# Fitting an antibody to Arabidopsis Clot

This site on Clot, a thioredoxin-like protein from Arabidopsis thaliana, posed a problem of mixed chemistry. A helix rich in leucine and proline lay among acidic, basic and histidine side chains, so an antibody had to cover nonpolar surface while leaving polar groups either a partner or access to water.

Target sequence: MTLKKVDANPSTLESSLQELKSDETSRSKINFILFLADNDPTTGQSWCPDCVRAEPVIYKTLEEFPEEVKLIRAYAGDRPTWRTPAHPWRVDSRFKLTGVPTLVRWDGDSVKGRLEDHQAHLPHLILPLLAPST

Starting antibody Fv: VH: QVQLQESGAGLVKPSETLSLTCGVAGGSSRLYLDSWIRQPPGKGLEWIGEIVLRSITYYNPSLKSRVTISVDTSKSQFSLKLSSVTAADTAVYYCARYRIIEIISVGMAYWGQGTLVTVSS VL: DIQMTQSPSILSASVGDRVTITCRASQSIGSNLAWYQQKPGKAPTLVIYDTSKLHSGVPSRFSGTESGTEFTLTISSLQPDDFATYYCQQYASEVLTFGQGTKLEIK

This is the structural model for those sequences.
Amino acid sequence: MTLKKVDANPSTLESSLQELKSDETSRSKINFILFLADNDPTTGQSWCPDCVRAEPVIYKTLEEFPEEVKLIRAYAGDRPTWRTPAHPWRVDSRFKLTGVPTLVRWDGDSVKGRLEDHQAHLPHLILPLLAPST
Amino acid sequence: QVQLQESGAGLVKPSETLSLTCGVAGGSSRLYLDSWIRQPPGKGLEWIGEIVLRSITYYNPSLKSRVTISVDTSKSQFSLKLSSVTAADTAVYYCARYRIIEIISVGMAYWGQGTLVTVSS
Amino acid sequence: DIQMTQSPSILSASVGDRVTITCRASQSIGSNLAWYQQKPGKAPTLVIYDTSKLHSGVPSRFSGTESGTEFTLTISSLQPDDFATYYCQQYASEVLTFGQGTKLEIK
């Protein structure tokens, strides 16, 4: 077992990133942020079909990697919240999200690589994000 | 210096199962993306499927009901089984491995030499 | 499935010629395209990845470009070793597809 998941939202993501940055084991490990739609409380399933498609592929790929991988699942809110143009992660200069899901390789300070909503379900694109840095 | 070599029976009877193994020598990457590709005589390349990180499989939808790609965890090998074969499955079968560097996928950089499998009575 | 249509199917050329081979995707694939070379009786070999990046050891006379969903492999000055069949391949989908191939023959 090598995948550790932590959940966050717009009010908690920054503290999760700071915890990740200050943890010695996390700074030497592979870290991701996966931006997601919230689950619909009546169905228990994401309101975003692209998220429903991508999540199983992402988790399985990251879980099968032999080294420790840390993943922050960043829930963007319900559909009305996400569709707001001033949404924190749409305007954040580090992320500038245009869709969910968005998968980000995180180096502790910045985005090292990313997959957009039409890419995040593709194993050929997920797997390279696991490659070591130069 | 990754080297791949296909092995298995070159003649398979109709309705039986085609079974091939790809032996892999060399390689130090932990990022495994291994594929099977076939080429009917005089025709083009057809992707059969792949196995990611020795566990997760993806298949060509036209073959999905008949194909299994698996890994022998005790050996540096991965395998192809294609069930219920017909003459249309006669082809040269290749195994291949992707080369992945940092955040970049390089495509299928390492190929076996190919093995002809003939489906005939 | 994303279909890849290559043209021409057969291309006749002389040593020293500049040749182009085209591959058209049925939908947007970004830069997720590779080119392979295959000589008779041999396995394919990787030439270009990510549309335009040369694989290690490939001569600089090979280049790749894109415009929308159209991808082009160019050989600037054809050498005897370059006569082969060329395939494009997309990897922007769970299902990978090859073009049908372009046979480059000596004129």
């Amino acid at each position: 077992m090598t995948l550790k998941k932590v959940d966050a939202n717009p009010s908690t993501l920054e503290s999760s990133l700071q915890e990740l940055k200050s943890d010695e084991t996390s700074r030497s490990k592979i870290n991701f942020i996966l931006f997601l739609a919230d689950n619909d409380p009546t169905t228990g399933q994401s309101w975003c079909p692209d998220c429903v498609r991508a999540e199983p592929v992402i988790y399985k790929t990251l879980e099968e990697f032999p080294e420790e991988v840390k993943l922050i699942r960043a829930y963007a809110g319900d559909r009305p919240t996400w569709r707001t143009p001033a949404h924190p992660w749409r305007v954040d200069s580090r992320f500038k999200l245009t869709g969910v899901p968005t998968l980000v390789r995180w180096d502790g300070d910045s985005v090292k690589g990313r997959l957009e909503d039409h890419q995040a379900h593709l194993p050929h694109l997920i797997l390279p994000l696991l490659a070591p840095s130069t | 210096q990754v080297q791949l070599q296909e092995s298995g029976a070159g003649l398979v009877k109709p309705s039986e199962t085609l079974s091939l193994t790809c032996g892999v020598a060399g390689g130090s990457s932990r990022l495994y993306l291994d594929s099977w590709i076939r080429q009917p005589p005089g025709k083009g390349l057809e992707w059969i499927g792949e196995i990611v990180l020795r566990s997760i499989t993806y298949y060509n939808p036209s073959l999905k009901s008949r194909v299994t790609i698996s890994v022998d965890t005790s050996k540096s090998q991965f395998s192809l089984k294609l069930s219920s074969v017909t003459a249309a499955d006669t082809a040269v079968y290749y195994c291949a491995r992707y080369r992945i560097i940092e955040i970049i996928s390089v495509g299928m950089a390492y190929w076996g030499q190919g093995t002809l499998v003939t489906v005939s009575s | 499935d994303i279909q890849m249509t290559q043209s021409p199917s057969i291309l006749s050329a002389s040593v020293g010629d500049r040749v182009t081979i085209t591959c058209r995707a049925s939908q947007s694939i970004g830069s997720n395209l590779a080119w392979y070379q295959q000589k008779p009786g041999k396995a394919p070999t990787l030439v270009i990845y990510d549309t335009s990046k040369l694989h290690s050891g490939v001569p600089s006379r090979f280049s790749g470009t894109e415009s929308g969903t159209e991808f082009t492999l160019t050989i600037s000055s054809l050498q005897p070793d370059d006569f082969a069949t060329y395939y494009c391949q997309q990897y922007a989908s769970e299902v990978l597809t090859f073009g049908q191939g372009t046979k480059l023959e000596i004129k």

Residues are numbered sequentially along each chain, without an antibody numbering scheme. Every structure, gain, loss and neutral result here was computed, not measured. Each variant was compared with the working design, the best so far, initially the starting Fv.

## Heavy-chain R30H/S55Q and light-chain A92W

The calculation disfavored R30H/S55Q/A92W. Heavy-chain H30 still touched target P66 and E67 but lacked arginine's salt bridge, and Q55 lost serine's hydrogen bond to target E64. Light-chain W92 reached target H118 and Q119, apparently too little compensation.

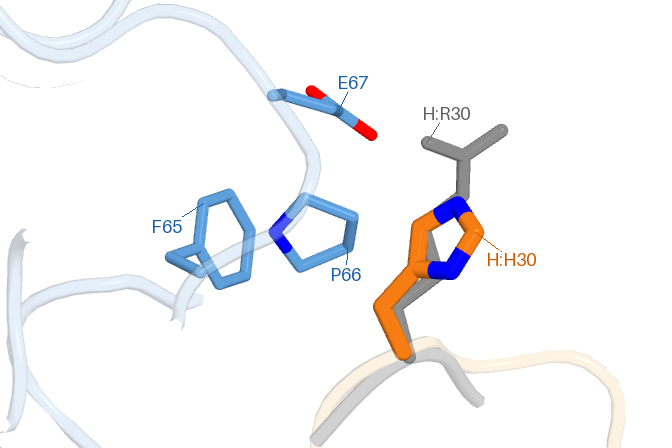
Heavy-chain R30H, with the old side chain gray and the new one orange, beside target F65, P66 and E67 in blue. Each close-up shows one of several predicted models, with close polar atoms joined by dashes; the text counts only contacts that most of the models share.

## Light-chain A92K/S93M/L96Y

A92K/S93M/L96Y came out neutral. Light-chain K92 hydrogen-bonded to target H118 and Y96 rested against target H124, while M93 stayed peripheral. Losses elsewhere, including heavy-chain L53's contact with target F65, may have offset these additions.

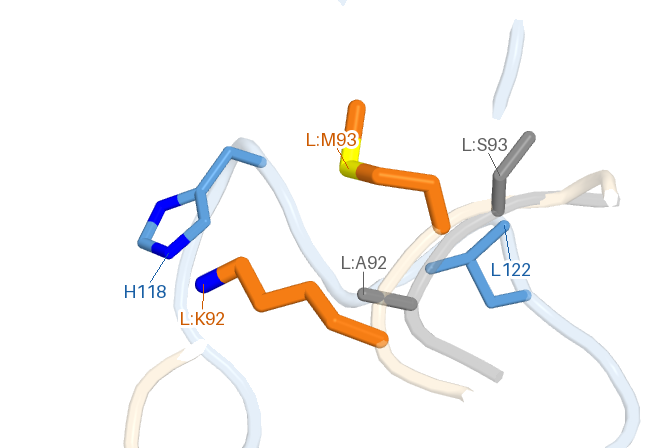
Light-chain A92K/S93M near target H118 and L122.

## Heavy-chain I56T/I103W

I56T/I103W was neither favored nor disfavored. The large heavy-chain W103 spread beyond target L129 to R105, K112 and S133. Heavy-chain T56 traded packing against target T61 and E64 for a hydrogen bond to E64, so gains and losses may have balanced.

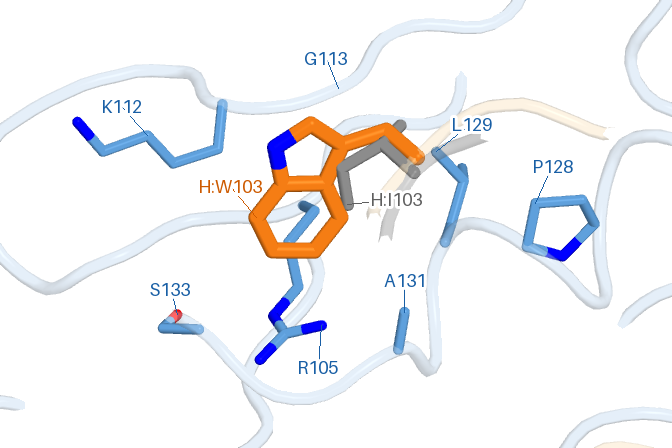
Heavy-chain I103W among target R105, K112, L129 and S133.

## Heavy-chain I56K/E102I

I56K/E102I was strongly disfavored by the calculation, and the complex could not be modelled reliably. Heavy-chain I56 had lain against target K60, T61 and E64, whereas E102 had been marginal. A lysine near target K60 might be repelled, but no dependable contacts supported that inference.

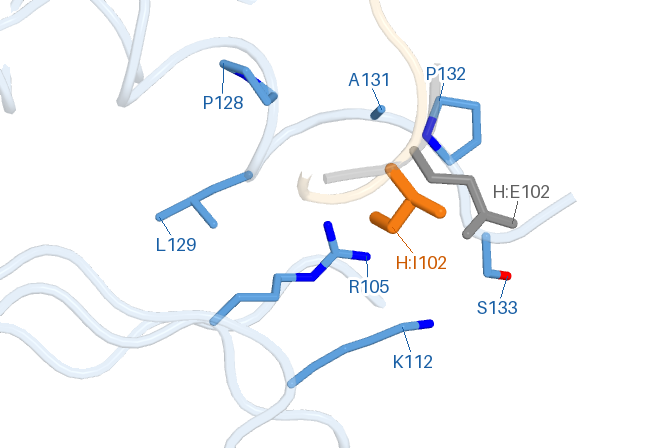
Heavy-chain E102I in an uncertain pose near target P128, A131 and P132.

## Heavy-chain L31I/L33T/I103L

The calculation heavily disfavored L31I/L33T/I103L and gave no trustworthy pose. Heavy-chain L31 had nestled among target F65, L127, L130 and A131, with L33 against target H124 and L127, and I103 against target L129. Altered branching and a polar threonine plausibly spoiled this nonpolar fit, though no mutation was isolated.

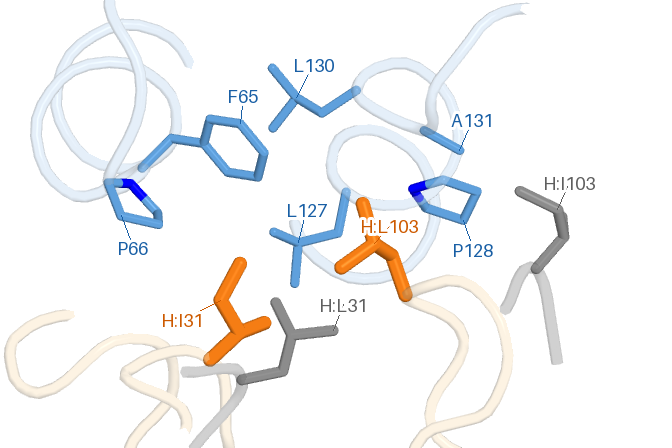
Heavy-chain L31I/I103L near target F65, L127 and L130, with the old binder overlaid on the uncertain new pose.

## Heavy-chain L33I/I104Q and light-chain H55Q

L33I/I104Q/H55Q made little difference. Heavy-chain I33 kept leucine's partners, and Q104 gained a hydrogen bond to the target R114 backbone and contact with L115 and L129. However, heavy-chain V52 and L53 lost some packing. Light-chain position 55 remained outside the interface.

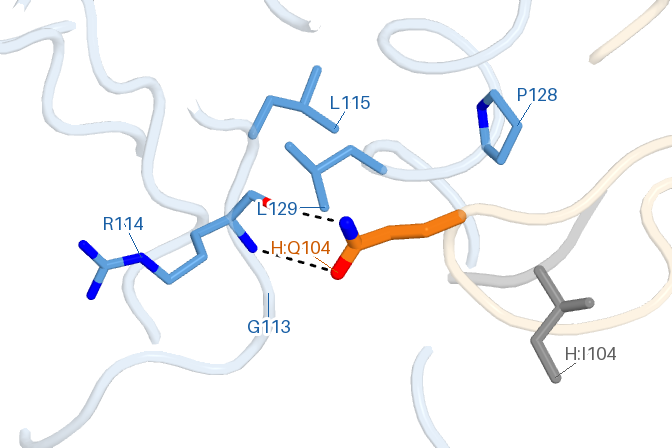
Heavy-chain I104Q beside target R114, L115 and L129.

## Heavy-chain L33I/I104F

L33I/I104F was disfavored. Heavy-chain I33 held target L127 but lost H124, F104 only grazed target P128, and L31 lost target L130. Since the preceding variant had tolerated L33I, phenylalanine, which adds bulk without glutamine's hydrogen bonding, was the likelier liability.

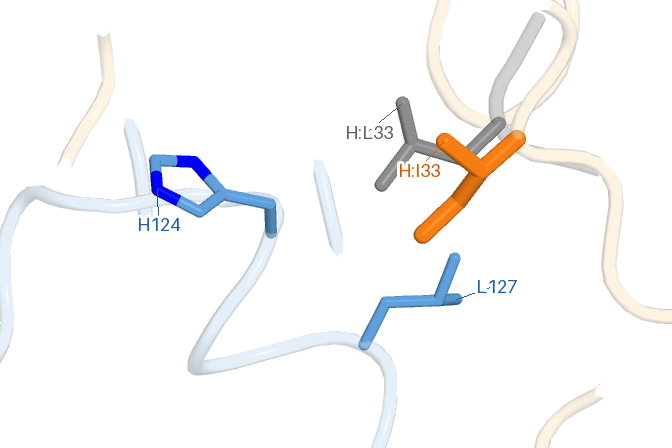
Heavy-chain L33I beside target H124 and L127.

## Heavy-chain R30K/I103R

The calculation favored R30K/I103R, which became the working design. Heavy-chain K30 preserved the salt bridge to target E67. Where heavy-chain I103 had touched only target L129, R103 also hydrogen-bonded to target S133 and the K112 and A131 backbones, despite the like charge of target R105 nearby. The heavy-chain R54 and S55 backbones gained bonds to target E64, so the benefit could not be assigned to one site.

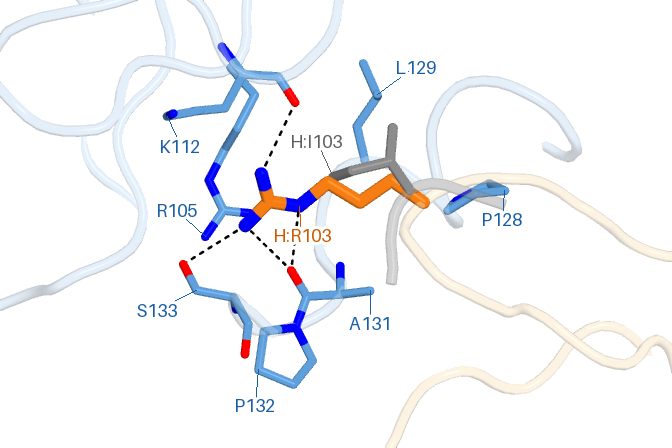
Heavy-chain I103R among target R105, K112, A131 and S133.

## Heavy-chain K30Y/R54D

K30Y/R54D was disfavored by the calculation. Heavy-chain Y30 replaced the salt bridge to target E67 with a hydrogen bond, and D54 lost the backbone bond to target E64. Removing two positive charges and adding a negative one probably suited this acidic patch poorly.

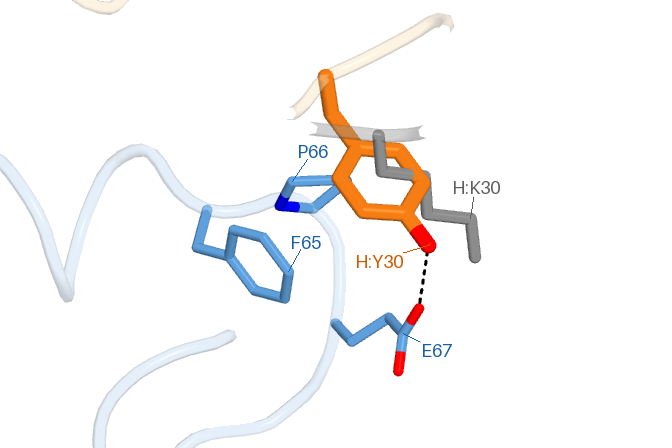
Heavy-chain K30Y beside target F65, P66 and E67.

## Heavy-chain L33I and light-chain Y91L

L33I/Y91L was favored and carried forward. Heavy-chain I33 touched target L127 as well as H124, leucine's only partner in the working design. Light-chain L91 packed against target H124, where tyrosine had made a backbone hydrogen bond, and heavy-chain Y98 and S105 also engaged that histidine. A snugger fit there may have outweighed the loss of heavy-chain K30's salt bridge in this model.

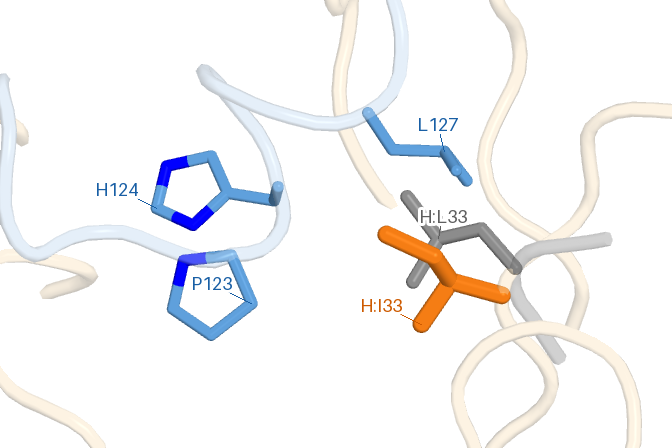
Heavy-chain L33I with target P123, H124 and L127.

## Heavy-chain Y32Q/S105L

Favored by the calculation, Y32Q/S105L joined the working design. Heavy-chain L105 gave up serine's bond to the target H124 backbone but covered H124, L125 and P128, a reasonable setting for leucine. Heavy-chain Q32, like tyrosine, hardly reached target L127, yet nearby K30 regained packing, so either mutation could have contributed.

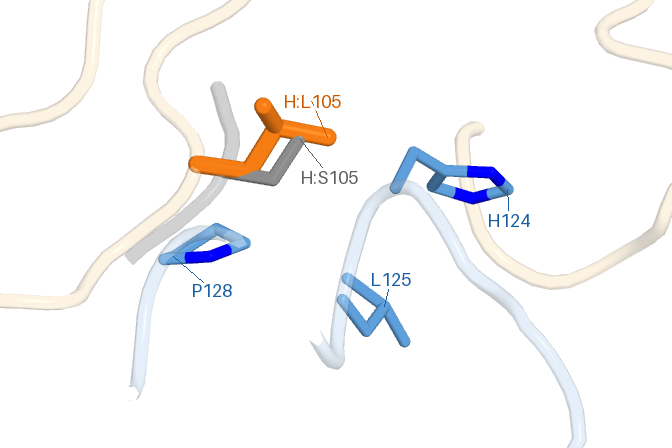
Heavy-chain S105L beside target H124, L125 and P128.

## Heavy-chain Y58T and light-chain N32Y/T51A

The calculation slightly favored Y58T/N32Y/T51A, and all three were kept. Light-chain Y32 hydrogen-bonded to target Q119 and leaned on L125, both of which the shorter asparagine had only brushed. This perhaps outweighed heavy-chain T58's reduced contact with target P123. Light-chain position 51 made no lasting contact either way.

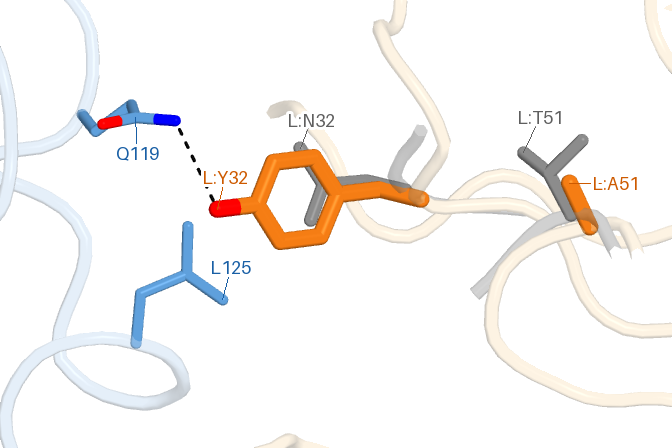
Light-chain N32Y/T51A with target Q119 and L125.

## Heavy-chain R103L/L105S

R103L/L105S was neutral and was not retained. Heavy-chain L103 touched target K112, L129 and A131 but lacked arginine's hydrogen bonds and the salt bridge it had by then formed with target D107. Heavy-chain S105 shed leucine's packing. The contacts did not explain why these losses cost so little.

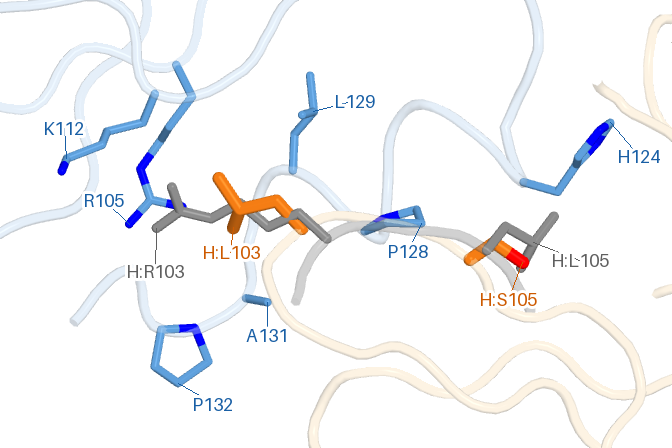
Heavy-chain R103L/L105S near target K112, H124, P128 and L129.

## Heavy-chain R54K/M108I

The calculation was indifferent to R54K/M108I, so the working design stood. Heavy-chain K54 kept the positive charge and the bond to target E64, which came from the backbone and needed no arginine. Heavy-chain position 108 had no stable target contact before or after.

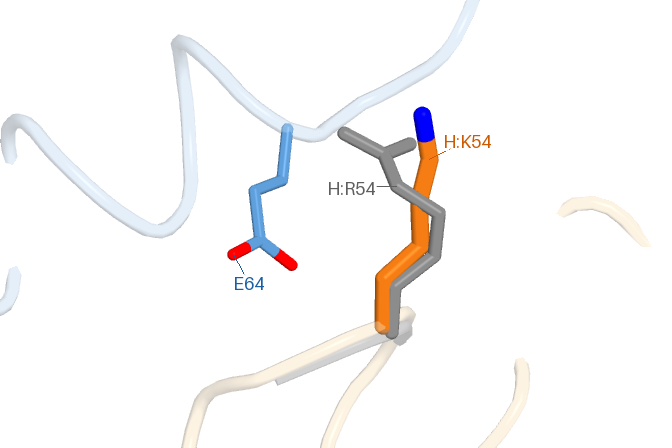
Heavy-chain R54K beside target E64.

## Heavy-chain R54K/R103I

R54K/R103I ranked level with the working design and was set aside. Heavy-chain K54 again held target E64, while I103 touched only target L129. A new salt bridge between light-chain E94 and target R53 may have compensated, or heavy-chain R103's polar contacts may have barely repaid the cost of shedding water.

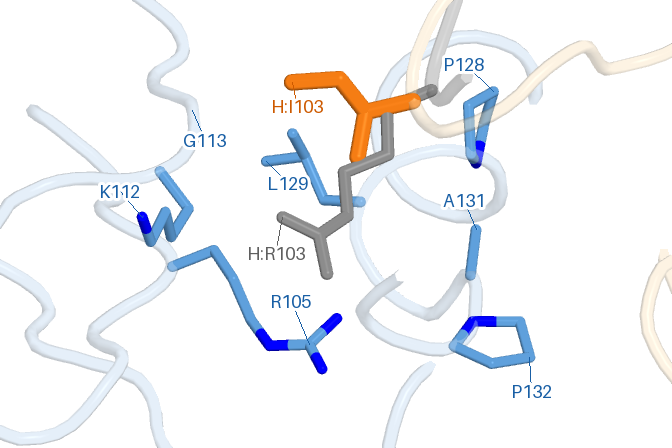
Heavy-chain R103I among target R105, K112 and L129.

## Heavy-chain K30N/Q32I/E102I

K30N/Q32I/E102I was disfavored. Heavy-chain N30 offered target E67 a hydrogen bond in place of a salt bridge, and the heavy-chain R54 and S55 backbones let go of target E64. The other two positions had been marginal, suggesting that the cost arose at the acidic patch.

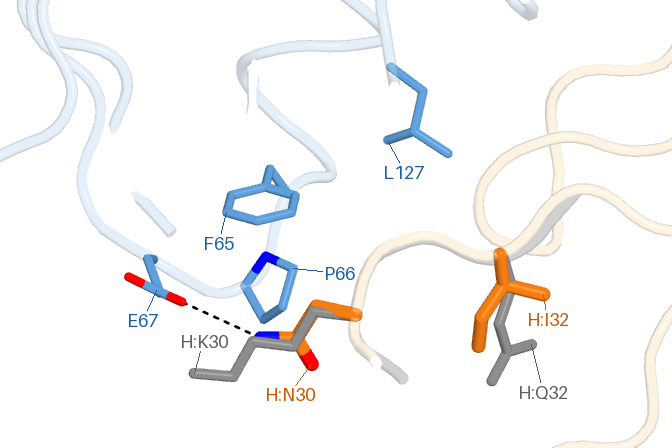
Heavy-chain K30N/Q32I near target F65, P66, E67 and L127.

## What this target wants from a binder

The best design carried heavy-chain R30K/Y32Q/L33I/Y58T/I103R/S105L and light-chain N32Y/T51A/Y91L. The calculation strongly favored it over the start and modelled its interface confidently.

Final sequence: VH: QVQLQESGAGLVKPSETLSLTCGVAGGSSKLQIDSWIRQPPGKGLEWIGEIVLRSITTYNPSLKSRVTISVDTSKSQFSLKLSSVTAADTAVYYCARYRIIERILVGMAYWGQGTLVTVSS VL: DIQMTQSPSILSASVGDRVTITCRASQSIGSYLAWYQQKPGKAPTLVIYDASKLHSGVPSRFSGTESGTEFTLTISSLQPDDFATYYCQQLASEVLTFGQGTKLEIK

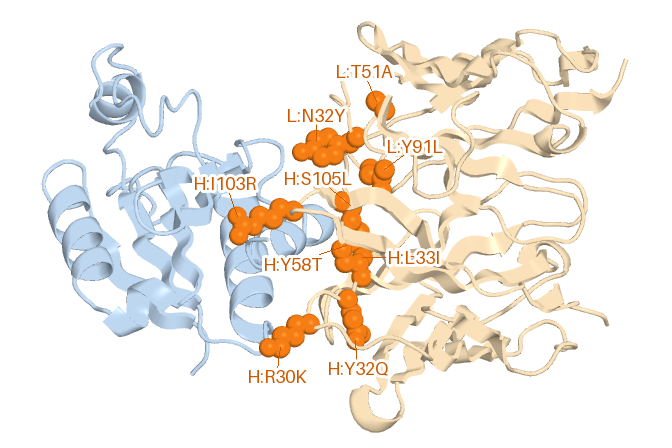
The final complex, with the target pale blue, the binder pale orange and side chains that differ from the start as orange spheres.

The predictions favored an aliphatic center: heavy-chain L31, I33, V52, L53, I100 and L105 over the target surface around H124, L127 and P128, with heavy-chain I56 against target K60 and T61. At the acidic edge, they favored lysine or arginine at heavy-chain position 30, facing target E67, and hydrogen bonds from heavy-chain positions 54 and 55 to target E64. Light-chain L91 at target H124 and Y32 at target Q119 and L125 both belonged to favored combinations. Heavy-chain position 103 was permissive, accepting arginine or a sizable nonpolar residue, and serine was tolerated at 105.

The combinations to avoid, by these predictions, removed the positive charge at heavy-chain position 30, put an acid at 54 or lysine at 56, included E102I or I104F, or paired L31I with L33T. Because mutations always came in groups, each preference remains an inference.